Q: The target is a YdhG-like domain-containing protein from Alphaproteobacteria. Its binding site crowds acids, arginines and oily side chains into one small patch, so how can a binder satisfy all three at once? The binder is an antibody Fv, and residues are numbered sequentially along each chain as shown.
Target sequence: MGKSQTVEEFLSALSHRRIDDIRALRRILLGVDPGVSERIKWNAPSFCWAGDDRITMRLHPGDRLELILHRGVKTKDASTFRFVDPTGRIEWAAPDRGVVRINDPEADIEELVALAKAWFAATA
Starting design, heavy chain then light chain: VH: EVKLLESGGGLVQPGGSQKLSCAASGFPFDLYRMSWVRQAPGKGLEWIGEIRAVSGSVNYTPSLKDKFIISRDNAKNTLYLQMSKVRSEDTALYYCARKRGYYIPYWGQGTTLTVSS VL: DIVMTQAAFSNPVTLGTSASISCRSSKSLLDSDRKYALYWYLQKPGQSPQLLIYQASKRNSGVPDRFSSSGSGTDFTLRISRVEAEDVGVYYCAQSREGTLTFGGGTKLEIK

A model of the two together, with the target as the first chain:
């Protein structure tokens, strides 16, 4: 292992009870816009927009599956940042950092696409 | 627009086999659960089961659990219903359905299977 | 399994008046999200079923506001105000509380 993992290499090696949900969620997020890219960050799949990570999965501990909505690794001024949550599902840790618990991505496709589009637009 | 078109119905003898198809378009088929629902002549709706998009696992109505095989081919945007050893009570109109969460806003036109001796 | 019970027929109704269709489940349909896993479908003569109501009270897109649904626990009612000729058909309630979808037997609405 002398090089960076792709998301597919990471997922193929992952032991997680919700692997099929993780793969469905990945497919949904990549399908939001052709400009979305993916990489491994913080030991999880991360989805990049406008040059930086914006939505990153949280897969541990146990069978956890969450989306972390954020504005990248560098702290930014959030004093005027506002976001209208189209889902009502975001648990906010900061004005510009939220968590969404994922129960069944195949049941929530339209909701997840709307959320990701709005987040990418707000953080561009 | 979501479109679901069933095919493969027709006349089948008791004890025979049949495979129904549903061609899907207008949505990313490989992300959505799909279902089959049947309706015997003059009777109500009976849900057969659903198939997950990614795992391909199937949740059947318990009394129908060993009578049907639901499968899908995501590369062809096609849902299937396989039956073997059909009986007269399997005569019905068979609907393809796309789920949204736990309910069915999208239905096909149905294809009729007729089992006659 | 949860059994969904409907009368097979409603009383015939006069155009422009109200109709009510009842549905009873053998177990509570309240899920862990405090929402009811109850749905209403209409099948018009010769047509595929169409979704009218989801989550016991929410109208599907394109459904006129003269359709409404109420109820709780195990007892639910679909109400149609100002019945029109196009409302003729069979109305099915359905539940998804235990991971399977179960339909009631259907209630036929007839115009006098």
């Amino acid at each position: 292992m002398g090089k960076s993992q792709t998301v597919e290499e990471f997922l193929s090696a992952l032991s997680h009870r919700r692997i099929d949900d993780i793969r469905a969620l990945r497919r949904i997020l990549l399908g939001v816009d052709p400009g979305v890219s993916e990489r491994i960050k913080w030991n999880a799949p991360s989805f990049c927009w406008a040059g930086d990570d914006r939505i990153t999965m949280r897969l541990h501990p146990g069978d956890r599956l969450e989306l972390i909505l954020h504005r990248g690794v560098k702290t930014k001024d959030a004093s005027t940042f506002r976001f209208v949550d189209p889902t009502g599902r975001i648990e906010w840790a900061a004005p510009d950092r939220g968590v969404v618990r994922i129960n069944d991505p195949e049941a929530d496709i339209e909701e997840l696409v709307a959320l990701a589009k709005a987040w990418f637009a707000a953080t561009a | 627009e979501v479109k679901l078109l069933e095919s493969g119905g027709g006349l089948v003898q008791p004890g025979g086999s049949q495979k129904l198809s549903c061609a899907a378009s207008g949505f990313p088929f490989d992300l959505y659960r799909m279902s089959w629902v049947r309706q015997a002549p003059g009777k109500g709706l009976e849900w057969i089961g659903e198939i997950r998009a990614v795992s391909g696992s199937v949740n059947y109505t318990p009394s129908l659990k060993d009578k049907f095989i639901i499968s899908r081919d995501n590369a062809k945007n096609t849902l299937y219903l396989q039956m073997s050893k059909v009986r007269s009570e399997d005569t019905a109109l068979y609907y393809c359905a796309r789920k949204r969460g736990y309910y069915i806003p999208y239905w096909g036109q149905g294809t009729t299977l007729t089992v006659s001796s | 399994d949860i059994v969904m019970t409907q009368a097979a027929f409603s009383n015939p109704v006069t155009l422009g008046t109200s109709a009510s269709i009842s549905c009873r489940s053998s177990k509570s349909l309240l899920d862990s999200d405090r929402k009811y896993a109850l749905y209403w479908y209409l099948q018009k003569p010769g047509q595929s079923p169409q979704l009218l109501i989801y989550q016991a009270s929410k109208r599907n897109s394109g459904v006129p506001d003269r359709f409404s649904s109420s109820g709780s626990g195990t007892d639910f009612t679909l109400r149609i105000s100002r019945v029109e000729a196009e409302d003729v058909g069979v109305y099915y309630c359905a539940q998804s509380r235990e991971g399977t979808l179960t339909f009631g037997g259907g209630t036929k609405l007839e115009i006098k």

A: The target's acids (D20, D21, D104, E106, E110) call for positive or hydrogen-bonding partners, its R23 and R27 call for negative ones, and A24, I28, A107 and I109 offer greasy surface between them. A side chain that suits one neighbor can easily offend the next. Everything discussed here, structures and binding outcomes alike, is computed rather than measured, so whether any of these designs really binds is unknown.

Q: Start with CDR-H2. What's the binding verdict on heavy-chain A53->G?

A: Favorable: binding is predicted to be stronger, and the edit joins the running best. Residue 53 reaches the target through its backbone, which hydrogen-bonds to target E106 both before and after. Glycine removes only a methyl group, so a plausible inference is that the loop settles a little more easily here. Nearby, heavy-chain S55 gains a hydrogen bond to D20, while heavy-chain R98 loses its salt bridge with E110.

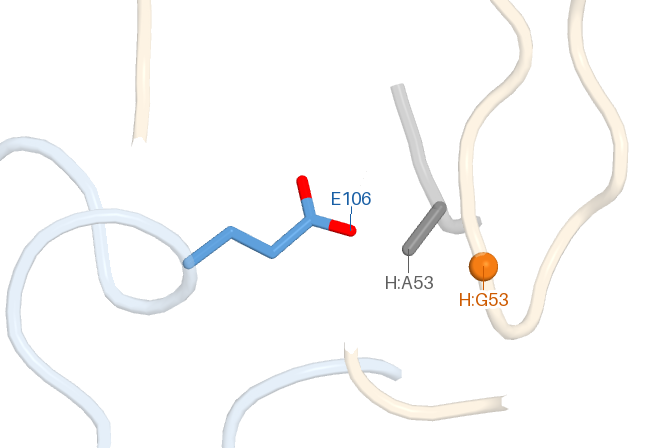
Close-up of heavy-chain A53->G, with the old side chain in gray, the new one in orange and target residue E106 in blue. Here and below, any dashes link polar atoms that lie close in one sampled model; the description keeps to bonds found in a majority of the models.

Q: Next door in CDR-H2, I wonder how heavy-chain R52->N affects how well the binder recognizes the target.

A: Recognition suffers badly in the prediction, and the running best stays as it is. R52 forms salt bridges with target D21 and E106 and also lies against D20 and E106. Asparagine is shorter and uncharged, so it cannot replace those salt bridges, which probably explains much of the loss. The model finds no dependable placement for this variant, so its new contacts can't be read.

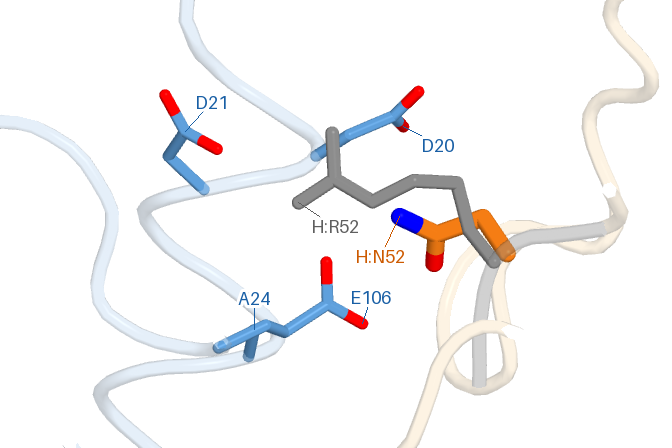
Close-up of heavy-chain R52->N, laid onto the earlier design's pose, with target residues D20, D21, A24 and E106.

Q: CDR-H1 has an arginine too. Does heavy-chain R33->H render the binder less effective at binding the target?

A: Yes, far less effective by prediction, so R33 stays. In the running best it makes salt bridges with target D104 and E106 and rests against E106. Histidine is smaller and mostly neutral at ordinary pH, so it is likely a poor substitute between two acids. Again the variant's binding pose is too uncertain to interpret.

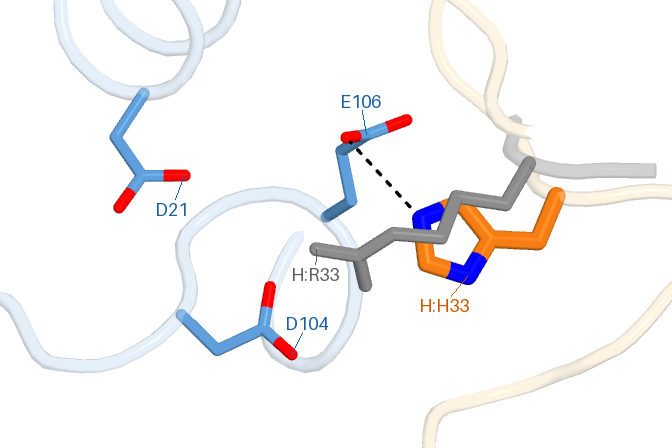
Close-up of heavy-chain R33->H with target residues D21, D104 and E106.

Q: Now a pair: heavy-chain D30->Y in CDR-H1 + S55->K in CDR-H2. Is the binder improved by them?

A: It appears not; predicted binding worsens greatly, and neither edit is kept. D30 pairs its negative charge with target R27, and S55 hydrogen-bonds to D20. Tyrosine gives up the charge that R27 favors, whereas lysine near D20 looks reasonable on charge alone. With both changed together and no trustworthy pose, the blame can't be divided.

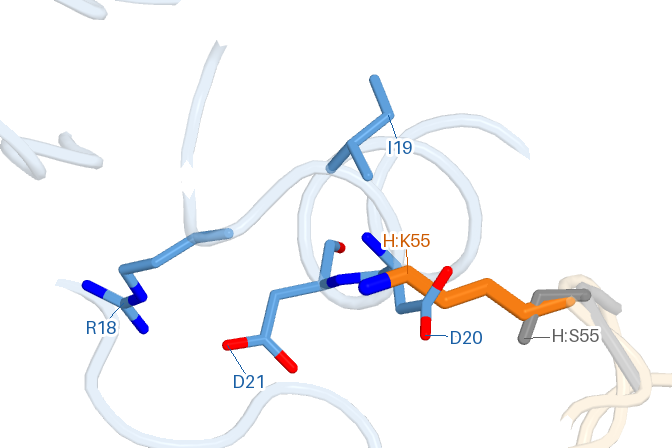
Close-up of heavy-chain S55->K, laid onto the earlier design's pose, with target residues R18, I19, D20 and D21.

Q: I'm tempted to drop heavy-chain R100->K in CDR-H3 + light-chain D33->E in CDR-L1. Would that mean missing a better binder?

A: Yes, keep it; this variant is predicted to bind better and becomes the running best. The contacts don't make the reason obvious. R100 gives up a salt bridge with target E110 and a hydrogen bond to the backbone of A107, leaving K100 lying against A107. On the light chain, D33 trades a salt bridge with R101 for closer packing on N103, and E33 keeps the hydrogen bond there. Which edit helps is unresolved.

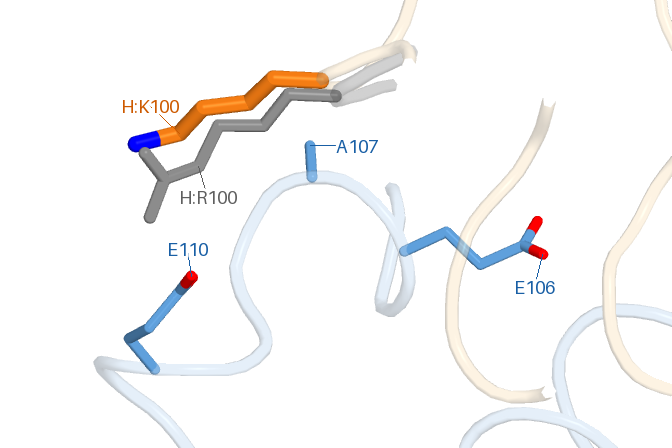
Close-up of heavy-chain R100->K with target residues E106, A107 and E110.

Q: What's the binding verdict on three heavy-chain edits together, R33->Y in CDR-H1 + S57->D in CDR-H2 + K100->R in CDR-H3?

A: Unfavorable: binding is predicted to be much weaker, and none is carried forward. Y33 still hydrogen-bonds to target D104 and touches E106, but R33's two salt bridges are gone. S57 had a hydrogen bond to D20; D57 has no lasting contact, perhaps because two negative charges repel. R100 makes only slight contact with A107 and E110. Losing the charge at 33 is a likely contributor, though the three effects can't be separated.

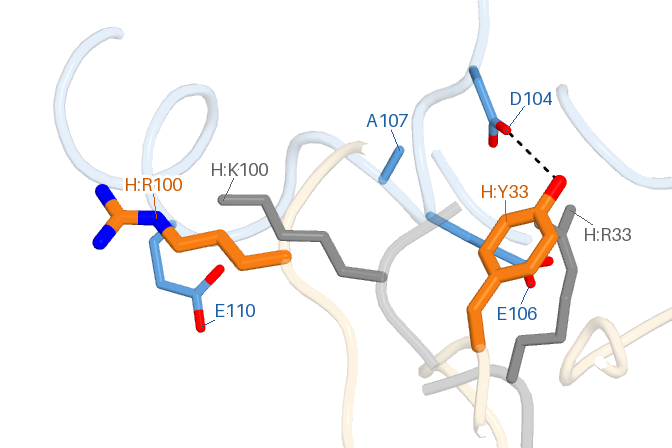
Close-up of heavy-chain R33->Y and K100->R with target residues D104, E106, A107 and E110.

Q: Back to one position in CDR-H2. How does heavy-chain S55->R affect recognition of the target?

A: Recognition suffers, plainly though not drastically, according to the prediction, and S55 remains. The serine packs against target D20 and hydrogen-bonds to it. R55 loses both contacts and only grazes R23, while neighboring S57 loses its own hydrogen bond to D20. The likely trouble is a bulky positive side chain ending up near a target arginine.

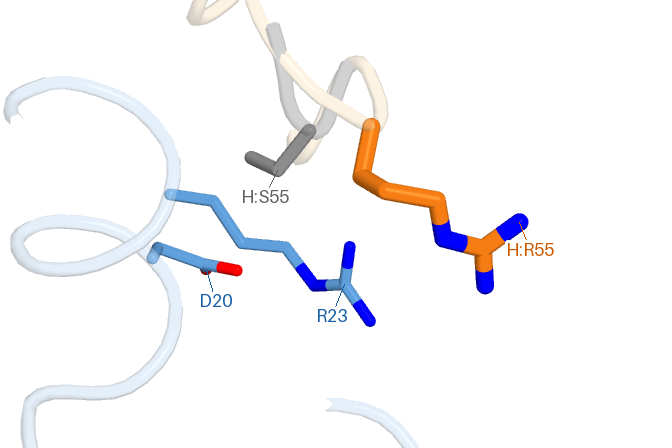
Close-up of heavy-chain S55->R with target residues D20 and R23.

Q: Does heavy-chain L31->E in CDR-H1 + R52->N in CDR-H2 render the binder less effective?

A: Yes, much less effective in the prediction, and the running best is unchanged. L31 covers target R27, I28 and I109, while R52 holds D21 and E106 by salt bridges. R52->N is already predicted to be very harmful alone, so it probably accounts for much of the drop. Glutamate might pair with R27 but suits the two isoleucines poorly; without a reliable pose, its own effect stays open.

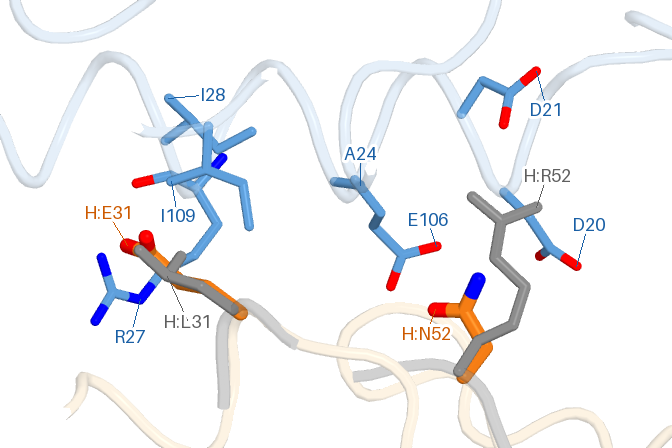
Close-up of heavy-chain L31->E and R52->N, laid onto the earlier design's pose, with target residues D20, D21, A24, R27, I28, E106 and I109.

Q: A gentler version keeps the positive charge: heavy-chain L31->Q + R52->K. Is the binder improved by it?

A: It appears not; predicted binding is far worse, and both edits are set aside. Q31 still lies on target R27 and I28 but loses I109. K52 has only faint contact with D21 and E106, where R52 made salt bridges. Lysine's charge alone therefore seems not to replace arginine's broader, multi-pronged group, though the change at 31 may share the blame.

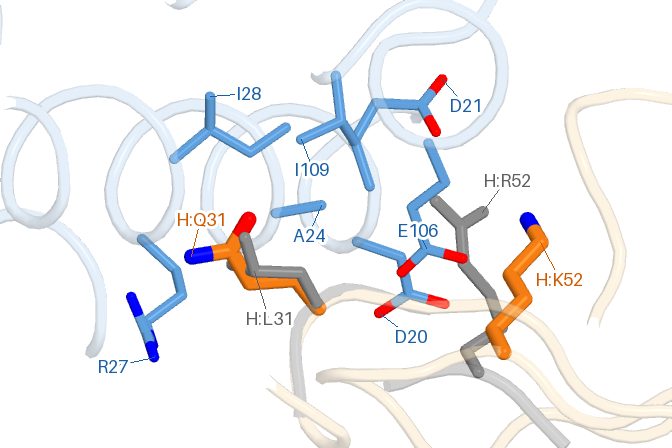
Close-up of heavy-chain L31->Q and R52->K with target residues D20, D21, A24, R27, I28, E106 and I109.

Q: I'm tempted to drop heavy-chain L31->Y in CDR-H1 + Y102->S + P105->D, the last two in CDR-H3. Would a better binder be missed?

A: Yes, keep it; the variant is predicted to bind better, and all three edits enter the running best. Y31 covers the same target residues as L31: R27, I28 and I109. An aromatic ring suits that mix, since it can lie against both oily side chains and an arginine. Residue 102 only brushes D104 before and after, and residue 105 has no steady contact either way. Elsewhere, the backbone of G101 gains a hydrogen bond with the backbone of E106, while Y32 loses one to E110. The gain belongs to the trio, not demonstrably to Y31.

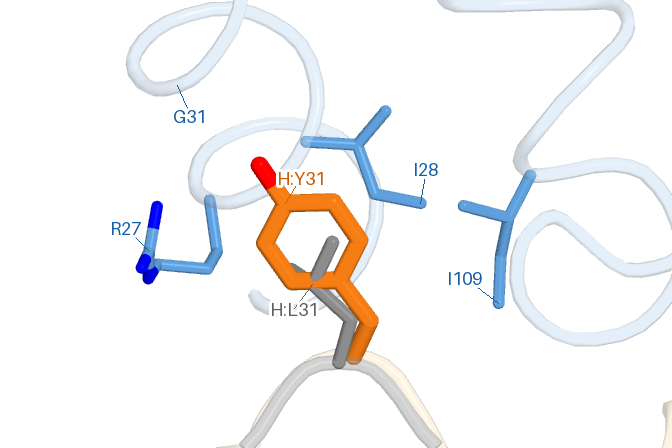
Close-up of heavy-chain L31->Y with target residues R27, I28, G31 and I109.

Q: What's the binding verdict on heavy-chain Y31->F, which removes just the hydroxyl?

A: Indifferent: no real change is predicted, so Y31 stays. F31 lies on the same target residues, R27, I28 and I109. The ring therefore seems to matter more than the hydroxyl. Two distant contacts trade places: heavy-chain K100 gains a salt bridge with E110, and light-chain E33 loses its hydrogen bond to N103.

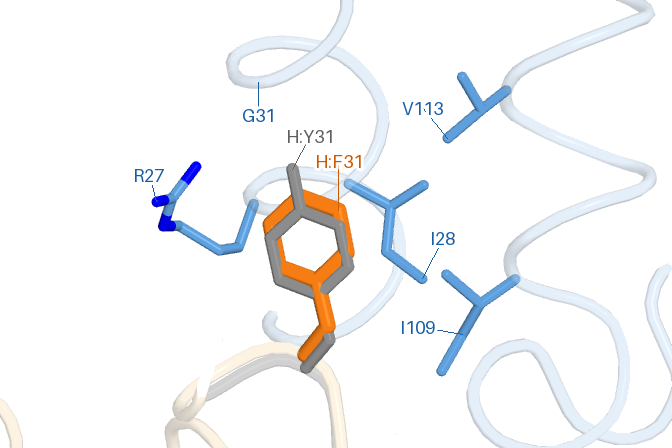
Close-up of heavy-chain Y31->F with target residues R27, I28, G31, I109 and V113.

Q: How does heavy-chain R33->L affect how well the binder recognizes the target?

A: Recognition suffers severely in the prediction, and R33 is retained. Its salt bridges with target D104 and E106 disappear, leaving L33 merely resting against E106. An oily side chain has little to offer two acids. The whole binder also shifts: heavy-chain R52 picks up a salt bridge with D104, but Y32 no longer packs on I109, and D30 no longer packs on R27.

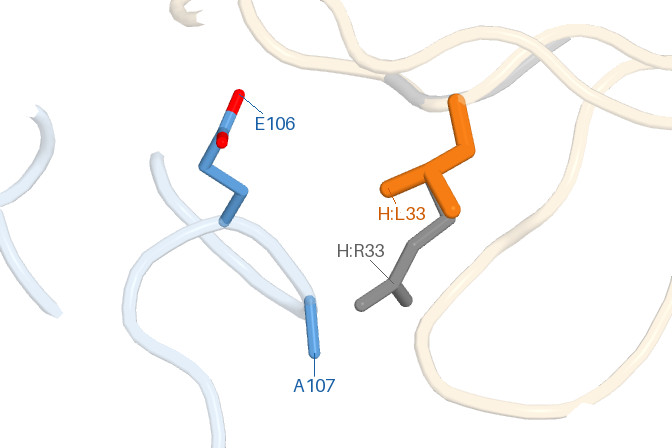
Close-up of heavy-chain R33->L, with the old binder laid onto the new pose and target residues E106 and A107.

Q: Does heavy-chain R52->L in CDR-H2 + G101->N in CDR-H3 render the binder less effective?

A: Yes, far less effective by prediction, and neither edit is kept. R52 brings salt bridges to target D21 and E106, which leucine cannot form. G101 contributes a backbone-to-backbone hydrogen bond with E106, and whether asparagine would preserve it is unclear because the pose is unreliable. Loss of the arginine is the likelier cause, but the pair doesn't prove it.

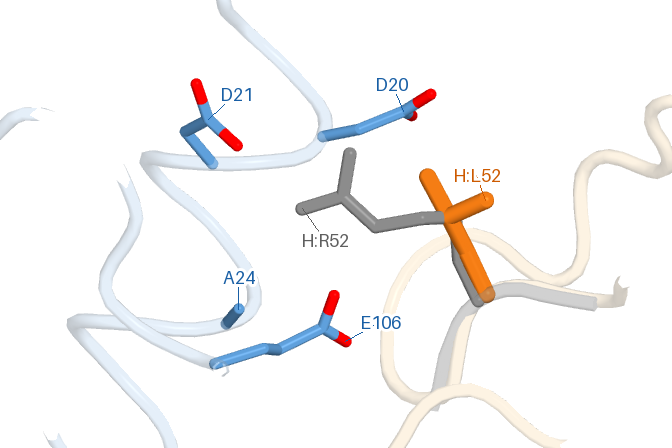
Close-up of heavy-chain R52->L, laid onto the earlier design's pose, with target residues D20, D21, A24 and E106.

Q: Is the binder improved by three heavy-chain CDR-H2 edits, R52->G + V54->P + S55->T?

A: It appears not; predicted binding drops sharply, and the running best stands. G52 has no side chain to meet target D21 and E106. V54 normally rests on R23 and R27, and S55 hydrogen-bonds to D20. Proline may stiffen the loop unhelpfully, while threonine is a mild change that keeps the hydroxyl. Their separate effects are hidden, and the variant's pose is not dependable.

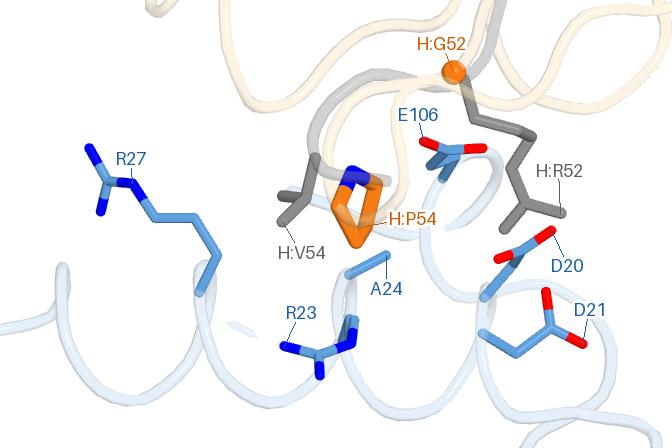
Close-up of heavy-chain R52->G and V54->P, laid onto the earlier design's pose, with target residues D20, D21, R23, A24, R27 and E106.

Q: I'm tempted to drop heavy-chain S102->N in CDR-H3. Would that mean missing a better binder?

A: No, it is predicted to bind about the same, so S102 stays. Both serine and asparagine make only glancing contact with target D104. Swapping one small polar residue for another at this margin probably changes little.

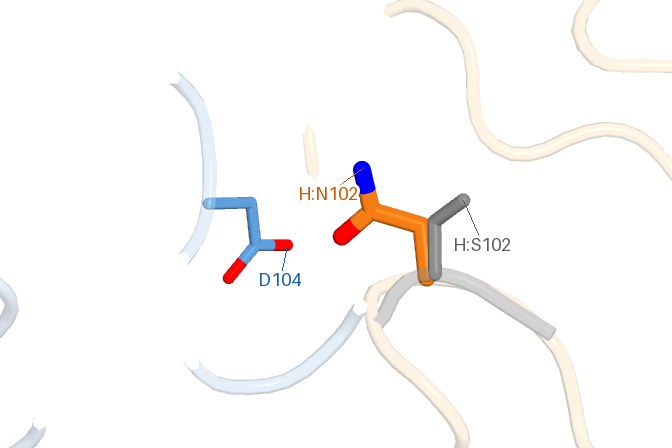
Close-up of heavy-chain S102->N with target residue D104.

Q: Which design is best overall, and how does it compare with the start?

A: The best carries heavy-chain A53->G + L31->Y + R100->K + Y102->S + P105->D and light-chain D33->E. It is predicted to bind far better than the start, with a confidently modelled interface.
Final design, heavy chain then light chain: VH: EVKLLESGGGLVQPGGSQKLSCAASGFPFDYYRMSWVRQAPGKGLEWIGEIRGVSGSVNYTPSLKDKFIISRDNAKNTLYLQMSKVRSEDTALYYCARKKGSYIDYWGQGTTLTVSS VL: DIVMTQAAFSNPVTLGTSASISCRSSKSLLDSERKYALYWYLQKPGQSPQLLIYQASKRNSGVPDRFSSSGSGTDFTLRISRVEAEDVGVYYCAQSREGTLTFGGGTKLEIK

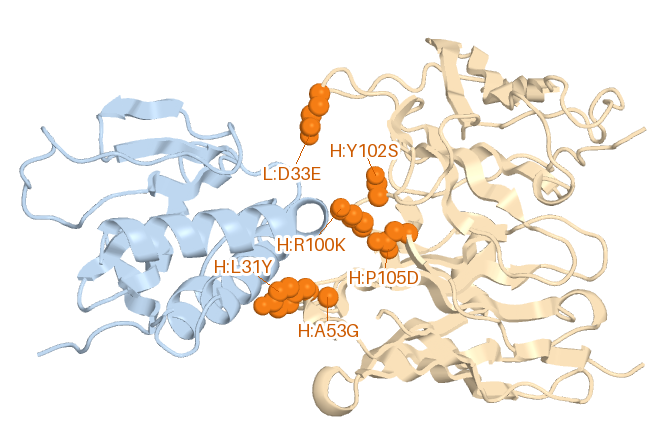
The whole final complex, with the target in pale blue, the binder in pale orange and the side chains that differ from the start as orange spheres.

Q: What, then, does this target want from a binder?

A: Above all, the predictions favor arginine at heavy-chain 52 and 33, facing the target's acids. At 52, asparagine alone is very harmful, and every variant with lysine, leucine or glycine there also fares far worse, though alongside other edits. At 33, histidine and leucine each fail alone, and tyrosine fails in a group.

At heavy-chain 31, they favor a broad aromatic over R27, I28 and I109; tyrosine and phenylalanine look equivalent, while glutamine and glutamate are tested only beside damaging changes at 52. At 53, glycine is favored over alanine, with its backbone meeting E106. At 55, a small serine suits D20, and arginine is best avoided; lysine and threonine remain unresolved.

Keeping D30 opposite R27, V54 beside R23 and R27, and S57 near D20 is sensible, but their replacements are never tested alone. K100 and light-chain E33 arrive together, so their shares of the gain are unknown. Position 102 tolerates serine or asparagine, leaving it freer than the arginines at the center.